Antibody variants against a Planctomycetota translation initiation factor

The target is a translation initiation factor from Planctomycetota bacteria, or possibly one domain of it. The site is mostly helical, with adjoining loops, and mixes charged and nonpolar side chains.

Target sequence: MSRLFAGTEWDQPPQCERCGLFEEECKCPPSTEKAAAKPLASPSSQTARVAVEKRKRGKLMTVVRGLSAAENDLPALLTQLKNCCGAGGTVKEEQIEIQGDHLERIRQMLADMGYRLK

Starting antibody Fv: VH: EVQLVQSGAEVKKPGESLKISCKGSGYIFTKDPLGWVRQMPGKGLEWMGDIVPSSGTTTYSEKFKVQVTISADKSISTAYLQWSSLKASDTAMYYCARLYYNPEILSLNGQDYWGQGTLVTVSS VL: DIVMTQTPLSLSVTPGQPASISCRSSQSLLLFNGNINLHWYLQKPGQSPQLLIYKVSNRASGVPDRFSGSGSGTDFTLKISRVEAEDVGVYYCSQYYMMIGTFGQGTKVEIK

In silico complex, binder last:
């Protein structure tokens, strides 16, 4: 209860999850695990939905839905899809948008990555 | 029957432009990606890239990405490979090939039909 | 940028004898969906390449059953149980991992 008056909890720097020391006291090596430790779900447990949508002035967008930011590295996925299609794109509200009609290529790339498709 | 018919042999000088063609028939041209493969004299096969004819989406080998342009005109079931400025090292046989796509299992099952090849000779 | 390495590069076979060609990739070809886009082609003298085996072990239409493919991970094999004169040519393995293709350097098969 009053352990909050240990004078540390509000103003304390973050604590290392492995050793329990404050980060400035931690002697754990810089973690290469943080680069590999994203809490991602298996693509095979997820279903992506891909559709082509018409936007203003008749421009087409290929939109990927059904993939949460909690389970996926959406910026990394966006980069792969942009390169696959040679097109621009963005992540918006947990949706990936790629300029143009790239339905077939995006569906194939997602399938190769192990996602189920709808 | 599926056929891929390529344009005829070319003899060019360095610095000239060139566009060669591959016309598909006997299948729905827009259903399957169509790719280009180079074979230099006495050498093996090299994948250059492919195109999805329905959308014009291209994927290139990094080696060829800035050297050639792959395009298609789906209204005449024809794919193209083109150079803006040929080099002597572009002397080769060029094949087009259909990359068979099974949409029910989202599977690309290899190049099952090939064109007859277009020999391009670039010499001074 | 996956390198495909074939061995041997040249093979001389007595008619009716078996032949075996190895293909190794510089990384695993196993896609996250469990597929392996590893294919085998034959280019007979003066001809365009033709598909023999797709996705490791599936024979293409019209390919005789003396041709078989196997392998996993990085190591793949094409076998011809009984080489015939019409089997002369250059054999290529290829991969198509994440929609980027490469070929092996080829194996020339000749009759002794």
């Amino acid at each position: 209860m009053s352990r909050l008056f240990a004078g540390t909890e509000w103003d304390q720097p973050p604590q290392c999850e492995r050793c329990g020391l404050f980060e400035e006291e931690c002697k754990c090596p810089p973690s290469t695990e943080k680069a590999a430790a994203k809490p991602l779900a298996s693509p095979s447990s997820q279903t992506a939905r891909v559709a082509v949508e018409k936007r203003k002035r008749g421009k087409l967008m290929t939109v990927v839905r059904g993939l949460s930011a909690a389970e996926n590295d959406l910026p990394a996925l966006l980069t792969q899809l942009k390169n696959c299609c040679g097109a621009g794109g963005t992540v918006k509200e947990e949706q990936i948008e790629i300029q143009g009609d790239h339905l077939e290529r995006i569906r194939q790339m997602l399938a190769d990555m192990g996602y189920r498709l709808k | 029957e599926v056929q891929l018919v390529q344009s005829g042999a070319e003899v060019k000088k360095p610095g000239e432009s060139l566009k060669i063609s591959c016309k598909g028939s006997g299948y729905i041209f827009t259903k399957d990606p169509l790719g280009w493969v180079r074979q230099m004299p006495g050498k093996g096969l090299e994948w250059m890239g492919d195109i999805v004819p329905s959308s014009g989406t291209t994927t290139y080998s990094e080696k060829f990405k800035v050297q050639v342009t792959i395009s298609a005109d789906k209204s005449i079931s024809t794919a193209y490979l083109q150079w803006s400025s040929l080099k002597a090292s572009d002397t080769a046989m060029y094949y087009c090939a259909r990359l068979y796509y099974n949409p029910e299992i989202l599977s690309l099952n290899g190049q099952d039909y090939w064109g007859q090849g277009t020999l391009v000779t670039v010499s001074s | 940028d996956i390198v495909m390495t074939q061995t041997p590069l040249s093979l001389s076979v007595t008619p009716g004898q078996p032949a075996s060609i190895s293909c190794r990739s510089s990384q695993s070809l196993l896609l996250f969906n469990g597929n392996i886009n590893l294919h085998w082609y034959l280019q007979k003298p003066g001809q365009s390449p033709q598909l023999l085996i797709y996705k490791v072990s599936n024979r293409a239409s019209g390919v005789p059953d003396r041709f078989s493919g196997s392998g996993s991970g990085t190591d793949f094999t094409l076998k011809i149980s009984r080489v015939e004169a019409e089997d002369v040519g250059v054999y290529y393995c290829s991969q198509y991992y994440m929609m980027i293709g490469t070929f092996g350097q080829g194996t020339k098969v000749e009759i002794k």

Antibody residues carry H: for the heavy chain or L: for the light chain, and target residues have no prefix. Numbering is sequential along each chain. All structures and binding outcomes here are computational estimates, and none has been measured.

In the starting design, CDR-H2 meets C84, C85, D101, H102 and R105, with a salt bridge from H:D50 to R105. CDR-H3 lies against Q108, A111 and L117, while CDR-L1 covers A111 to M113. In CDR-L3, L:M98 and L:M99 rest along the helix from R105 to M113.

1. The first design combines H:L106Y and H:L108I in CDR-H3. H:L106 rests against A111 and L117 and hydrogen-bonds through its backbone to Q108, which H:L108 also touches. Predicted binding is reduced, so the starting design stays. The variant cannot be placed reliably on the target. Tyrosine may be too bulky for the leucine's nonpolar patch, but the effects of the two edits cannot be separated.

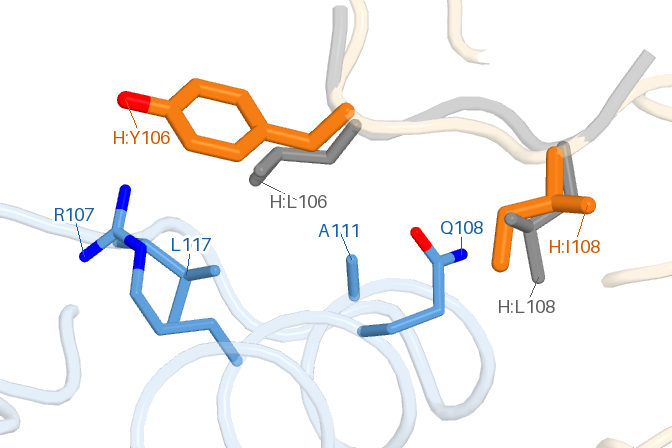
H:L106Y and H:L108I on the earlier pose near Q108, A111 and L117, with old side chains gray, new ones orange and target residues blue. Only one of the repeated predictions is pictured each time, with dashes for its possible hydrogen bonds; the text counts only contacts that most of the models share.

2. H:S55N enlarges a CDR-H2 serine that sits against D101. The design is a poorer predicted binder, and serine is retained. Its contacts are uncertain, though the longer amide may fit less easily beside this target loop.

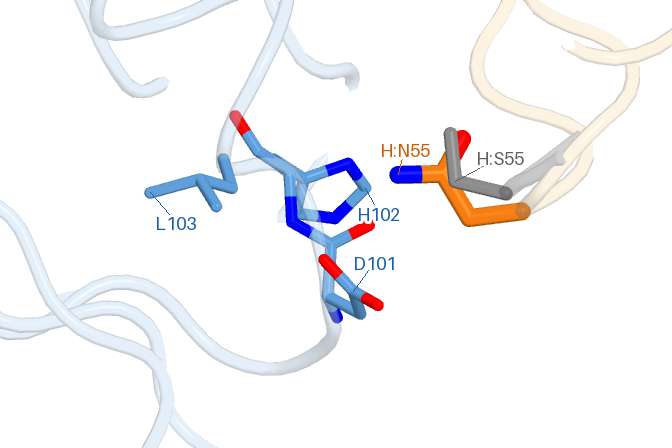
H:S55N on the earlier pose, beside D101, H102 and L103.

3. H:Y101H replaces a CDR-H3 tyrosine that only grazes E104 and Q108. The modelled interaction gets stronger, making this the best design so far. Histidine just brushes Q108, while H:L106 gains contact with R107. The smaller ring may help indirectly, by letting the loop settle against the helix.

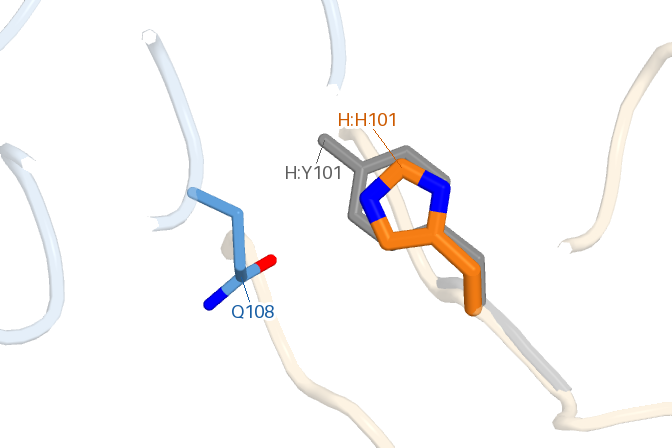
H:Y101H near Q108, with the old binder laid onto the new pose.

4. L:L31N puts a polar amide in place of a CDR-L1 leucine that leans on D112. This design is expected to be a much weaker binder and is set aside. No dependable pose emerges. Asparagine is similar in size, so the loss of leucine's nonpolar surface is a plausible cause.

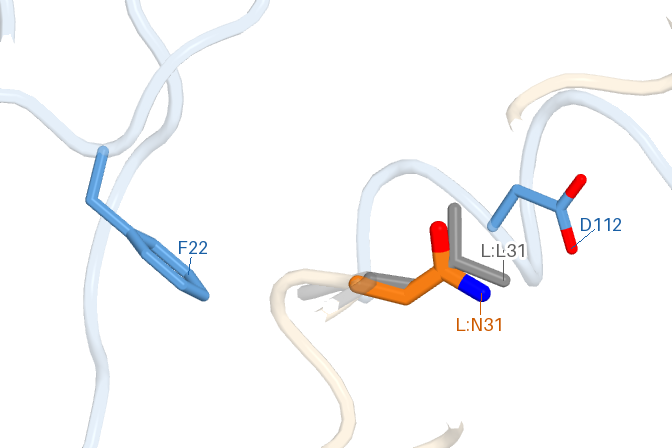
L:L31N on the earlier pose, with F22 and D112.

5. L:L30I changes the neighboring leucine, which has no consistent contact with the target. Predicted binding is greatly reduced, and leucine stays. The variant's placement is uncertain, and contacts do not explain the loss. Isoleucine branches closer to the backbone, which might alter the shape of CDR-L1.

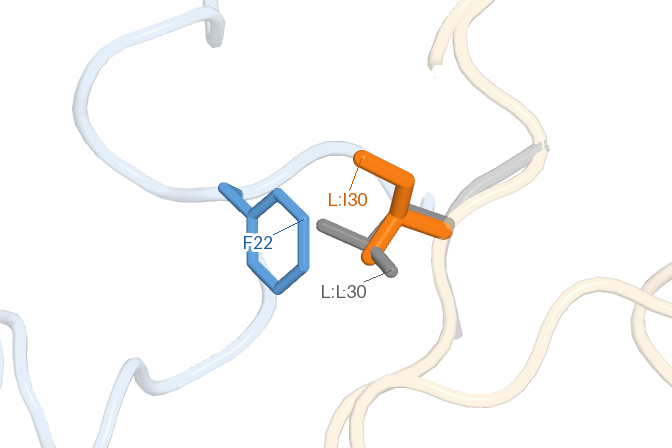
L:L30I on the earlier pose, with F22.

6. L:F32G removes a CDR-L1 ring that lies against M113, at a position whose backbone hydrogen-bonds to that of D112. The result is a far better predicted binder, and the edit is carried forward with H:Y101H. Glycine keeps the backbone bond and gives up the M113 contact. Elsewhere, H:T59 regains a hydrogen bond to the C84 backbone, and H:L106 leaves R107. Glycine's small size or backbone freedom probably lets the loop sit more comfortably at the end of the helix.

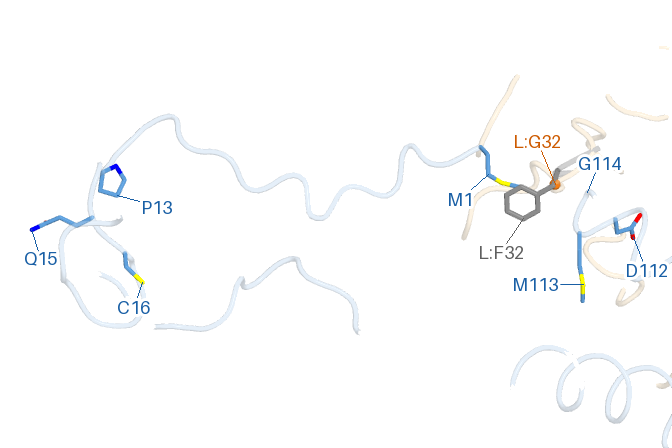
L:F32G with nearby target residues, including D112, M113 and G114.

7. H:P33E in CDR-H1 comes with H:T57L in CDR-H2. The proline scarcely reaches R105. The threonine contacts C85, H102 and R105, and hydrogen-bonds to H102 and the D101 backbone. The modelled interaction gets much weaker, and neither edit is kept. H:E33 forms a salt bridge with R105, but H:D50 loses its own. H:L57 still touches C85 and R105 but lacks both hydrogen bonds, and contacts from H:V52 to E104 and H:S55 to D101 disappear. Disruption of this polar network seems to outweigh new CDR-H3 contacts with Q108, though neither edit can be blamed alone.

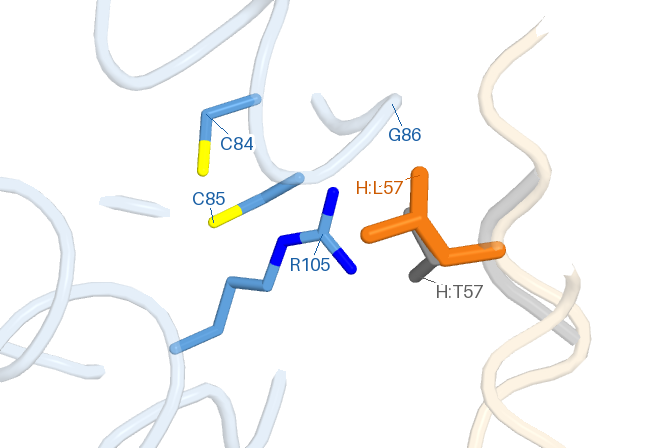
H:T57L near C84, C85 and R105, with the old binder laid onto the new pose.

8. L:G32Y places an aromatic ring on the glycine whose backbone bonds to D112. Predicted binding falls sharply, so glycine remains. There is no trustworthy pose to inspect, but the result echoes the disadvantage of phenylalanine and suggests that bulk is unwelcome here.

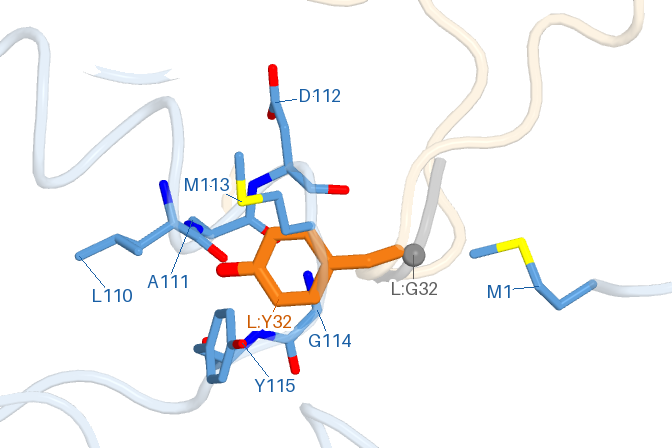
L:G32Y on the earlier pose, near D112, M113, G114 and Y115.

9. L:G32I gives the same glycine, the backbone partner of D112, a branched aliphatic side chain. The design is a far poorer predicted binder and is dropped. Its contacts cannot be assigned with confidence, but the difficulty at this position apparently extends beyond aromatic rings.

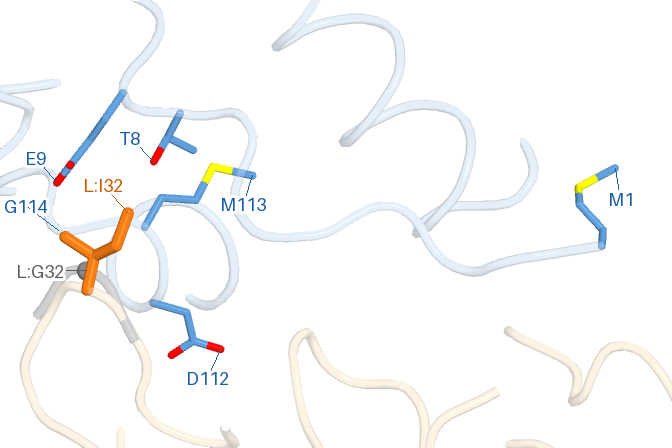
L:G32I with target residues including D112, M113 and G114.

10. H:T57S is paired with H:L108I. The threonine contacts C85, D101, H102 and R105, and the leucine touches Q108. Predicted binding is essentially unchanged, and the best design so far stands. H:S57 hydrogen-bonds to H102 and R105 but leaves C85, while H:S55 takes over the bond to the D101 backbone. H:I108 still touches Q108, now joined by the packing of H:L106. Gains and losses may balance. The tolerance of isoleucine here hints that tyrosine was the larger problem in design 1.

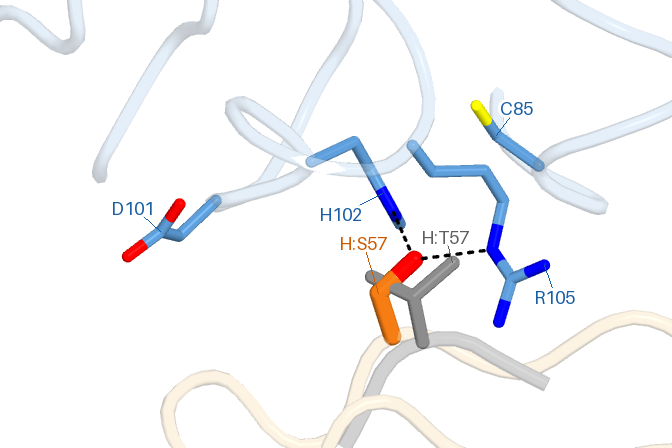
H:T57S among C85, D101, H102 and R105.

11. L:L30Y replaces the CDR-L1 leucine that lacks a lasting target contact. The modelled interaction is about as strong as before, and the edit is not adopted. Tyrosine finds no regular partner either, and L:N33 loses its packing against A111. Compared with design 5, this suggests that branching near the backbone matters more than size, although L:32 also differs between those designs.

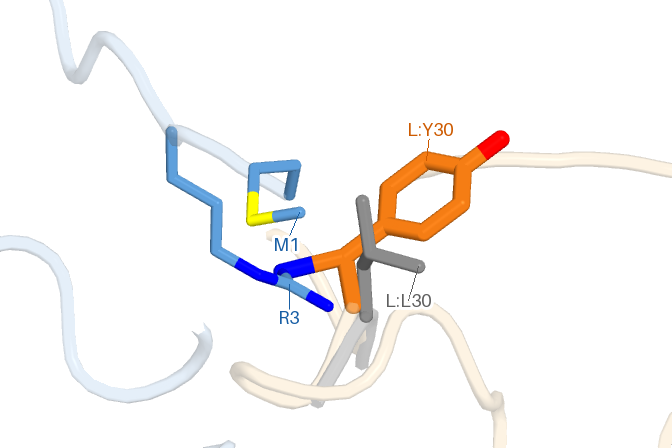
L:L30Y with M1 and R3.

12. L:N33F swaps out a CDR-L1 asparagine that touches A111 and hydrogen-bonds to its backbone. The design is expected to bind much more weakly, so asparagine stays. The pose is unresolved, but a phenyl ring cannot supply the amide's hydrogen bond and may also crowd the helix end.

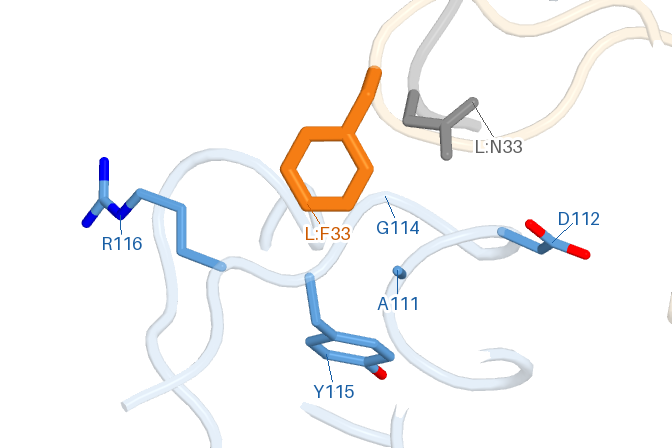
L:N33F on the earlier pose, near A111, D112, G114 and R116.

13. L:G32A adds just a methyl group to the glycine bonded to the D112 backbone. Predicted binding is reduced, and glycine is kept. Alanine preserves the bond and adds contact with M113, so the contacts alone do not explain the loss. The penalty is milder than for tyrosine or isoleucine, consistent with a loop that prefers minimal bulk or a conformation most accessible to glycine.

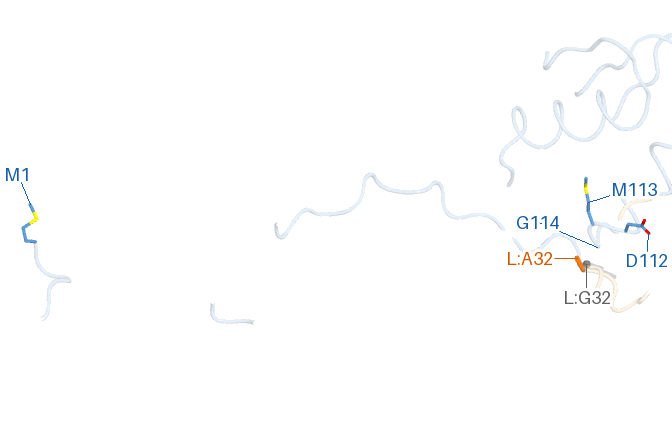
L:G32A beside D112, M113 and G114.

14. H:P33F is combined with H:T57S. The proline grazes R105, and the threonine meets C85, D101, H102 and R105. Predicted binding is improved, and both edits are kept. H:F33 itself only skims R105. H:S57 hydrogen-bonds to H102 and R105, and H:S55 to the D101 backbone. R105 also gains packing from H:V52 and a hydrogen bond from the H:D50 backbone. A fuller enclosure of the arginine may explain the gain. Serine brought no net benefit in design 10, which suggests a role for phenylalanine, but neither edit appears alone.

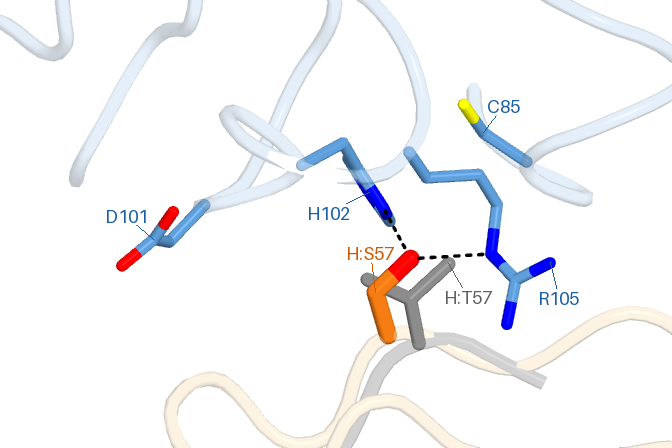
H:T57S with C85, D101, H102 and R105.

Design 14 is the best overall and a far better predicted binder than the start. It carries H:P33F, H:T57S, H:Y101H and L:F32G.

Final sequence: VH: EVQLVQSGAEVKKPGESLKISCKGSGYIFTKDFLGWVRQMPGKGLEWMGDIVPSSGSTTYSEKFKVQVTISADKSISTAYLQWSSLKASDTAMYYCARLYHNPEILSLNGQDYWGQGTLVTVSS VL: DIVMTQTPLSLSVTPGQPASISCRSSQSLLLGNGNINLHWYLQKPGQSPQLLIYKVSNRASGVPDRFSGSGSGTDFTLKISRVEAEDVGVYYCSQYYMMIGTFGQGTKVEIK

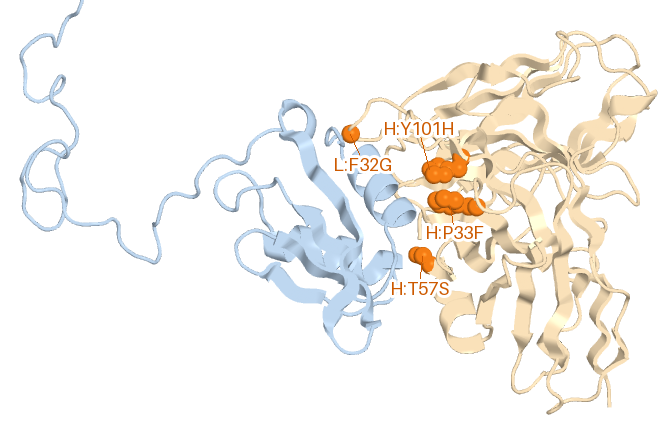
The final complex, with the target pale blue, the binder pale orange and side chains that differ from the start as orange spheres.

The predictions favor a polar network around R105 and the D101–H102 loop: an acid at H:50 and small hydroxyl side chains at H:55, H:57 and H:59, with phenylalanine at H:33 accompanying serine at H:57. Along the helix, the favored design has histidine rather than tyrosine at H:101 and nonpolar packing from H:L106, H:L108, L:M98 and L:M99, although the methionines are never varied. At the helix end, the predictions prefer leucine at L:31, glycine at L:32 with its backbone bonded to D112, and asparagine at L:33 bonded to A111.

They disfavor added bulk at L:32, an aromatic ring at L:33, asparagine at L:31 or H:55, and isoleucine at L:30. On the less certain evidence of paired edits, they also argue against tyrosine at H:106, and against an acid at H:33 combined with leucine at H:57.